A nanobody against a plant Arf-GAP domain

The nanobody covered a mostly helical surface of an Arf-GAP domain-containing protein from flowering plants (Mesangiospermae). Aromatic and other nonpolar side chains lay there among charged ones, and the binder met them chiefly with its CDR2 and CDR3 loops. Every statement about binding here is a prediction from a modelled interface, with structures and outcomes computed rather than measured.

Target sequence: MNEKANVSKELNAKHKKILEGLLKLPENKECADCKAKGPRWASVNLGIFICMQCSGIHRSLGVHISKVRSATLDTWLPEQVAFIQHMGNEKANNYWEAELPPNYDRVGIENFIRAKYVS

Starting binder: AVQLQASGGGFVQPGGSLRLSCAASGFTSSLYAMNWFRQAPGKEREFVSEIMIFVGVTYYADSVKGRFTISRDNSKNTVYLQMNSLRAEDTATYYCAKIEFLPDEPTPITYWGQGTQVTVSS

Modelled complex:
């Protein structure tokens, strides 16, 4: 269940550098959900970067839907880092927001997030 | 060793349907995607569809959107491609592939299965 004991200090430092690089990509400079600048949290199974407020909402969805980690403070499993490298906010939202109108108002962000990921 | 077996190909008239299957064995646990590619004679292999196995997120080539549906059955380690409204241009050998993601590696590891022939002819 928890494989964090297998992540060495050296590997964790490598992962932090990868994650910092990913956060500098244009698509990841805004929260995947509310578009707030500078997200520092992530859903490791959805492969997205999200802000602190949205991360709290994601935690309320349950771990079967979204598993939250800090992008700067938490130790990640190698496969979680590999997945978010492949996914990112743009690729994820090409799926999750595929039917979303261009000017959709995200007021009521908790309801928006629930509708987006819970079906 | 990862083994991938694609099946379900055949001969079908335009407008018809087929369902391809890709059964995986020898599987190791890691985050991965399953893909369908196709290759017509004299052409390069082209992307058809992708599913991110654990989250169920799917992607399609523009040429197949709305006609093809990728899905999974994790209890059987099997991915499916439902192909509807088939056209002559869909004639190809269809391959399934496992795309395994590694940290610090820009090119993921790809494991290829044996192909299955789909022929759409009037």
């Amino acid at each position: 269940m928890n494989e964090k004991a297998n992540v060495s200090k050296e590997l964790n430092a490598k992962h932090k550098k990868i994650l910092e690089g990913l956060l500098k990509l244009p698509e990841n400079k805004e929260c995947a959900d509310c578009k707030a600048k500078g997200p520092r949290w992530a859903s490791v199974n959805l492969g997205i970067f999200i802000c602190m407020q949205c991360s709290g909402i994601h935690r309320s969805l349950g771990v079967h839907i979204s598993k939250v980690r800090s992008a700067t403070l938490d130790t990640w499993l190698p496969e979680q880092v590999a997945f978010i490298q492949h996914m990112g906010n743009e690729k994820a939202n090409n799926y999750w927001e595929a039917e979303l109108p261009p000017n959709y108002d995200r007021v009521g962000i908790e309801n928006f997030i629930r509708a987006k990921y819970v079906s | 060793a990862v083994q991938l077996q694609a099946s379900g190909g055949g001969f079908v008239q335009p407008g018809g349907s087929l369902r391809l299957s890709c059964a995986a064995s020898g599987f190791t646990s890691s985050l991965y995607a399953m893909n369908w590619f196709r290759q017509a004679p004299g052409k390069e292999r082209e992307f058809v569809s992708e599913i991110m196995i654990f989250v169920g997120v799917t992607y399609y080539a523009d040429s197949v959107k709305g006609r093809f549906t990728i899905s999974r059955d994790n209890s059987k380690n099997t991915v499916y491609l439902q192909m509807n409204s088939l056209r002559a241009e869909d004639t190809a050998t269809y391959y399934c592939a496992k795309i395994e993601f590694l940290p610090d590696e820009p090119t993921p590891i790809t494991y290829w299965g044996q192909g299955t022939q789909v022929t759409v002819s009037s």

Numbering runs sequentially along each chain and follows no antibody scheme. Every mutation was in the binder, and each trial was built on and compared with the working design, the best so far.

Trial 1. Tyr59→Asn in CDR2 was paired with Phe101→Leu in CDR3. Tyr59 had lain against target Lys91 and Tyr95, hydrogen-bonding to the lysine's backbone, while Phe101 had covered target Ala82, Phe83 and His86. The variant ranked about the same and was not kept. Asn59 still touched Lys91, and Leu101 retained Phe83 and His86. New contacts from binder Glu50, Val55 and Val57 may have offset the loss of the rings.

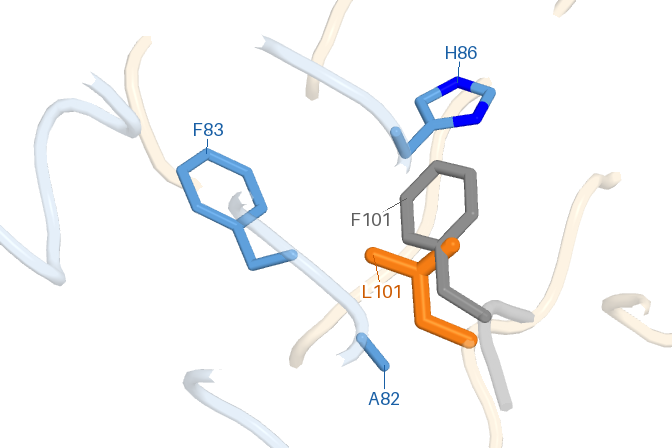
Phe101→Leu near target Ala82, Phe83 and His86, with the old side chain gray, the new one orange and target residues blue. Only one of the repeated predictions is pictured each time, with dashes for its possible hydrogen bonds; only those that persist from model to model count as bonds in the text.

Trial 2. Val55→Phe enlarged a CDR2 residue that had grazed target Asn45, and Thr107→Val changed a CDR3 residue with no steady contact. This pair ranked far lower and was dropped. The binder could not be placed reliably. Crowding by the new ring was a possible cause, but neither mutation was tested alone.

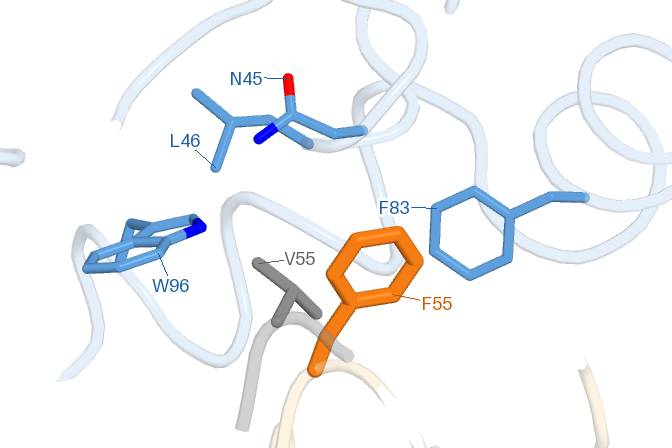
Val55→Phe beside target Asn45, Leu46, Phe83 and Trp96.

Trial 3. Glu50→Ser and Tyr59→Arg altered two CDR2 partners of target Lys91, the first held by a salt bridge and the second by packing and a backbone hydrogen bond. The rank hardly moved, so the starting design stayed. The binder took a different pose, with Ser50 hydrogen-bonded to target Tyr95 and Arg59 against target Trp96, apparently trading one arrangement for a comparable one.

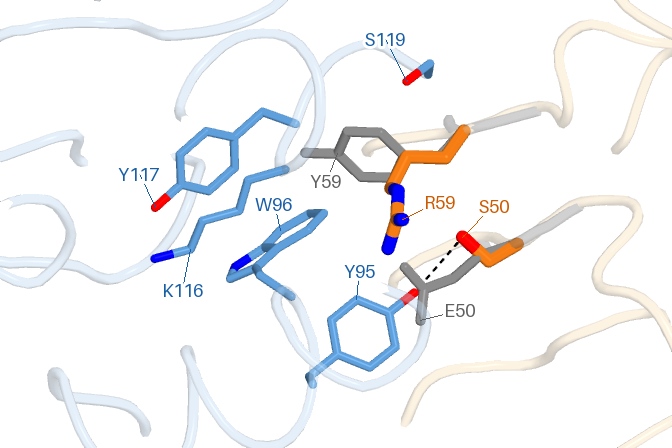
Tyr59→Arg and Glu50→Ser, with the old binder laid onto the new pose, near target Tyr95, Trp96 and Tyr117.

Trial 4. Tyr59→Phe removed only the hydroxyl from the residue that had hydrogen-bonded to the backbone of target Lys91. It ranked higher and became the working design. The ring stayed against target Lys91 and Tyr95 and also reached Met87. In this setting, nonpolar packing seemed to make up for the missing bond.

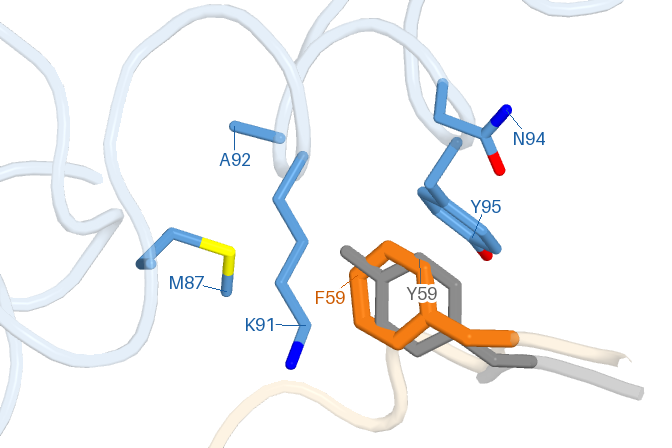
Tyr59→Phe among target Met87, Lys91, Asn94 and Tyr95.

Trial 5. Phe59→Tyr returned the hydroxyl to the ring lying on target Met87, Lys91 and Tyr95, while Asp104→Glu lengthened a CDR3 residue that had brushed target Pro78. The result ranked about level with the working design, which was retained. Tyr59 held all three contacts and regained its hydrogen bond, Glu104 found no steady partner, and binder Val55 met target Leu46. Any preference for phenylalanine therefore seemed to depend on context.

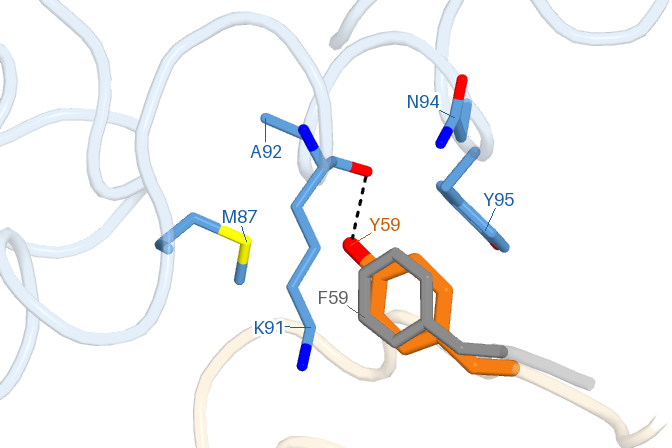
Phe59→Tyr among target Met87, Lys91, Asn94 and Tyr95.

Trial 6. Met52→Phe and Thr58→Pro both fell in CDR2, where Met52 had nestled against target Phe83, His86 and Met87, and Thr58 had just reached target Tyr95. The variant ranked lower and was set aside. No dependable pose emerged. A rigid ring may have fitted less well than flexible methionine, or proline may have distorted the backbone.

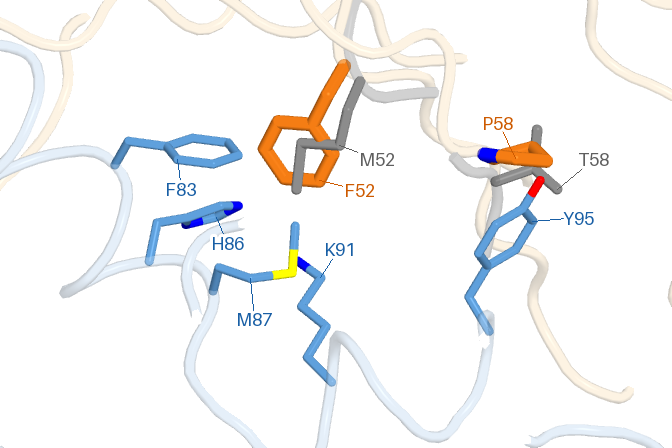
Met52→Phe and Thr58→Pro with target Phe83, His86, Met87 and Tyr95.

Trial 7. Leu31→Asn replaced a CDR1 side chain resting on target Glu79, and Ile109→Tyr replaced one in CDR3 with no lasting contact. Together they ranked higher, and both were carried forward. Asn31 only skimmed target Phe83, and Tyr109 still lacked a partner. Elsewhere, binder Leu102 formed a backbone-to-backbone hydrogen bond with target Glu79, and binder Glu105 a salt bridge with target Lys14. The benefit probably came indirectly, through the seating of CDR3, and could not be assigned to either mutation.

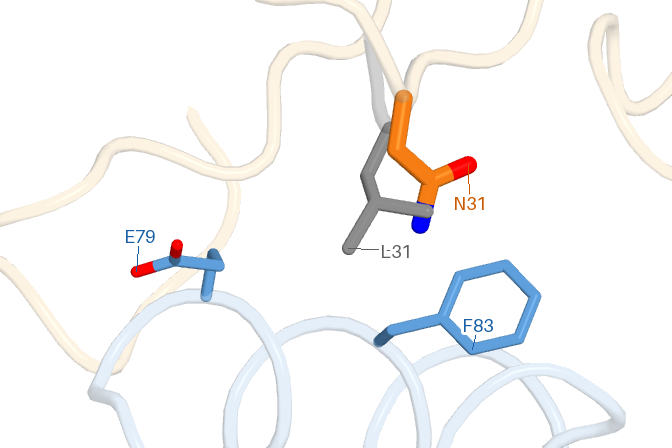
Leu31→Asn near target Glu79 and Phe83.

Trial 8. Glu50→Ile came with Val57→Ser in CDR2. Glu50 had by now been packing against and hydrogen-bonding to target His86 as well as pairing with Lys91, and Val57 had sat on target Tyr95 and Trp96. The design ranked far lower and was discarded. Its placement was uncertain, but losing a charge pair, a hydrophobic contact or both could have been responsible.

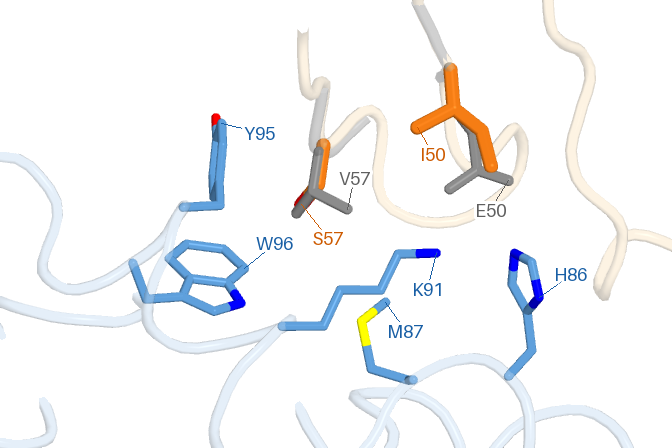
Val57→Ser and Glu50→Ile, laid onto the earlier design's pose, with target His86, Lys91, Tyr95 and Trp96.

Trial 9. Phe101→Pro exchanged the ring that had spanned target Glu79, Ala82, Phe83 and His86. It ranked far lower, so Phe101 stayed. Proline touched only Ala82. Both bonds gained in trial 7 disappeared, as did the packing of binder Glu50 against target His86. Proline likely covered too little of the helix and may also have reshaped the loop.

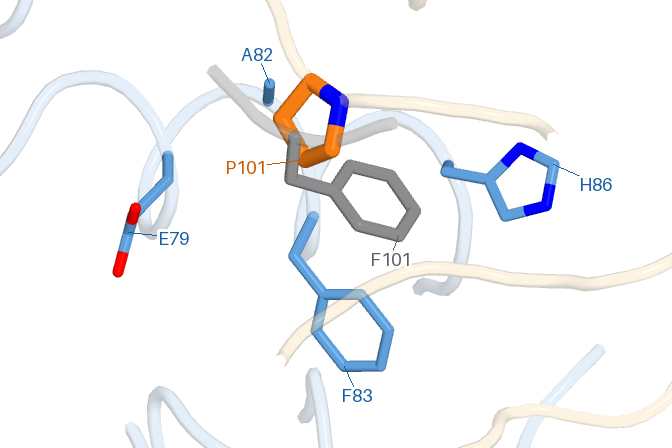
Phe101→Pro facing target Glu79, Ala82, Phe83 and His86.

Trial 10. Val57→Thr swapped a methyl for a hydroxyl on the side chain touching target Tyr95 and Trp96. That alone ranked the design far lower, and valine was kept. The model gave no trustworthy pose. Since the two residues are nearly the same shape, polarity beside the aromatic rings was the likely problem, a reading that also fitted the serine in trial 8.

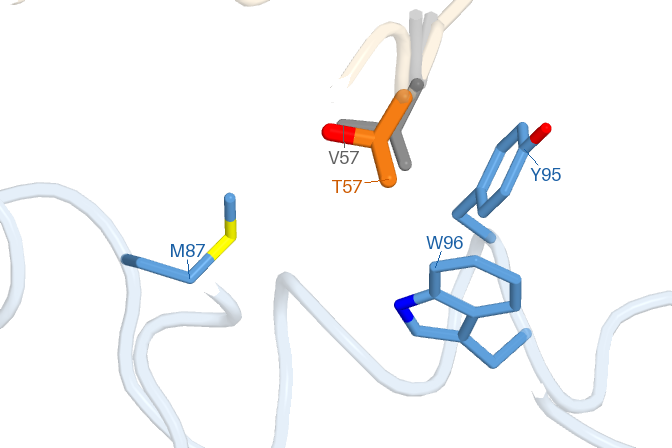
Val57→Thr beside target Met87, Tyr95 and Trp96.

Trial 11. Phe101→Asn put a small amide where the ring had covered the target helix from Glu79 to His86. The variant ranked far lower and was not pursued. No pose was reliable enough to read contacts from. Alongside the proline result, and the leucine tolerated in trial 1, this suggested a need for hydrophobic bulk here.

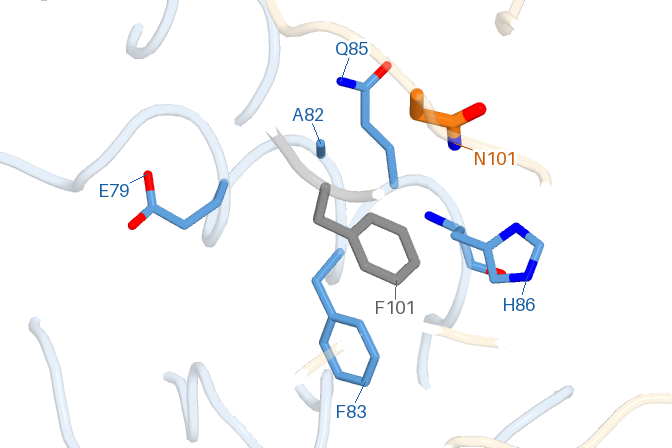
Phe101→Asn, laid onto the earlier design's pose, with target Glu79, Ala82, Phe83 and His86.

Trial 12. Pro103→Leu changed a CDR3 residue in light contact with target Pro78 and Glu79. It ranked lower, leaving the working design in place. Leucine reached target His15, Ile18 and Val81, but binder Phe101 and Leu102 lost their hold on target Glu79, and binder Glu50 no longer packed against target His86. Proline's support of the loop shape may have been worth more than the added contacts.

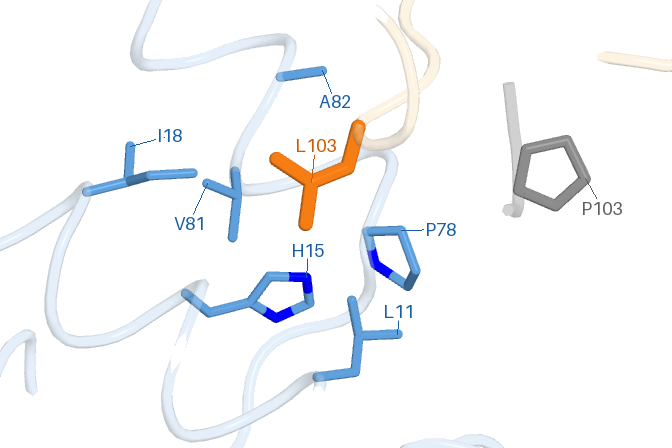
Pro103→Leu, with the old binder laid onto the new pose, near target His15, Ile18, Pro78 and Val81.

Trial 13. Phe59→Tyr was combined with Pro108→Glu in CDR3. Phe59 had touched target Met87, Lys91 and Tyr95, and Pro108 had leaned on target Ala82. This variant ranked far higher and became the working design. Glu108 hydrogen-bonded to target His86, Tyr59 lay against target Lys91 and Asn94, and binder Val57 gained target Met87. Binder Glu105 and Pro106 let go of target Lys14 and Pro78, respectively. The new bond to histidine was a plausible source of the gain, although no trial isolated Pro108→Glu.

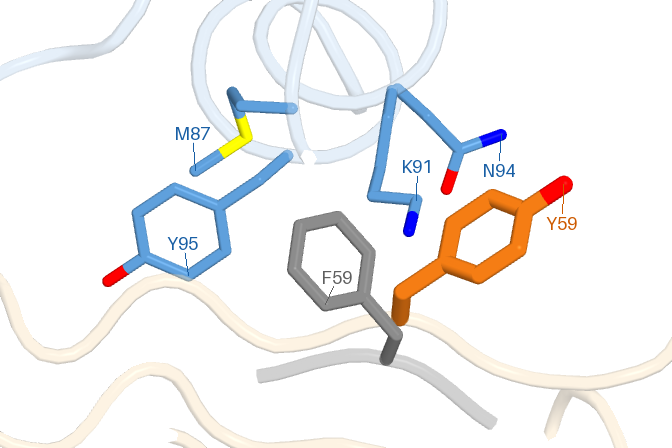
Phe59→Tyr with target Met87, Lys91, Asn94 and Tyr95.

Trial 14. Val57→Pro was tried with Pro103→Leu. Valine had contacted target Met87, Tyr95 and Trp96, while Pro103 had grazed target Pro78 and Glu79. The pair ranked lower and was dropped. In a shifted pose, Pro57 kept the two aromatics and Leu103 met target His15, Pro78 and Val81. Binder Tyr59 and Asp104 gained interactions, but these were perhaps outweighed as binder Glu50 lost target His86 and binder Met52 lost target Phe83.

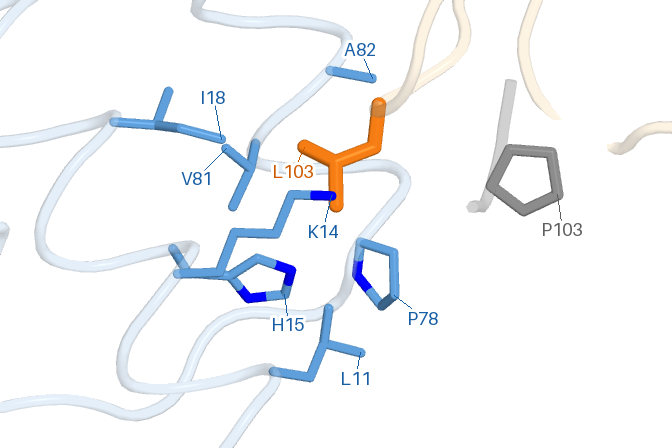
Pro103→Leu, with the old binder laid onto the new pose, near target Lys14, His15, Pro78 and Val81.

Trial 15. Glu108→Arg reversed the charge of a side chain hydrogen-bonded to target His86. The design ranked far lower, and glutamate was retained. Arginine also bonded to His86, but the pose shifted. Binder Glu50, Tyr59 and Phe101 each lost packing, while binder Pro103 met target Pro78 and binder Asp104 paired with target Lys14. A hydrogen bond alone was evidently insufficient, and a long, positive side chain probably suited the neighbourhood of target His86 and Lys91 poorly.

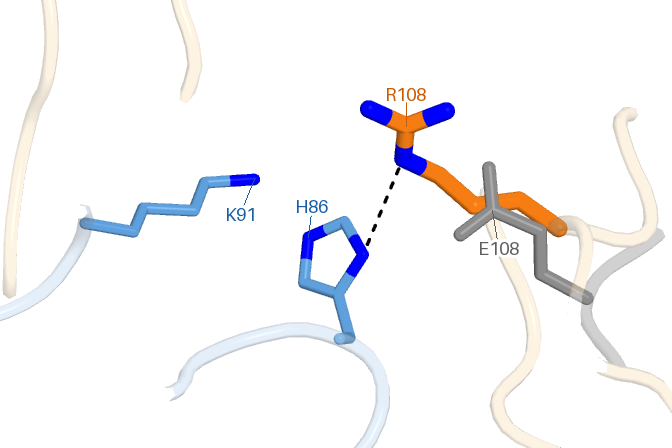
Glu108→Arg, with the old binder laid onto the new pose, near target His86 and Lys91.

The best design overall came from trial 13 and ranked far higher than the start, with a confidently predicted interface. It carried Leu31→Asn, Pro108→Glu and Ile109→Tyr, and position 59 had returned to tyrosine.

Final binder: AVQLQASGGGFVQPGGSLRLSCAASGFTSSNYAMNWFRQAPGKEREFVSEIMIFVGVTYYADSVKGRFTISRDNSKNTVYLQMNSLRAEDTATYYCAKIEFLPDEPTEYTYWGQGTQVTVSS

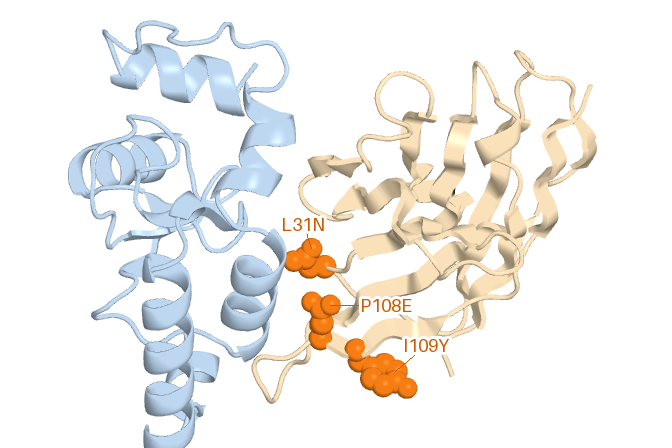
The whole final complex, with the target pale blue, the binder pale orange and side chains that differ from the start as orange spheres.

The predictions favored hydrophobic cover over the target's helices, with acidic side chains around its His86 and Lys91. Binder position 101 suited a bulky nonpolar residue over target Ala82, Phe83 and His86, and position 57 a small nonpolar one against target Tyr95 and Trp96, with binder Met52 covering target Phe83 and Met87. Binder Glu50 and Glu108 both hydrogen-bonded to target His86, and Glu50 also paired with target Lys91. Position 59 was more forgiving, accepting either tyrosine or phenylalanine.

In CDR3, the models favored keeping Pro103 and the backbone bond from Leu102 to target Glu79. The clearest things to avoid were a polar residue at 57 or 101, proline at 101, leucine at 103 and arginine at 108.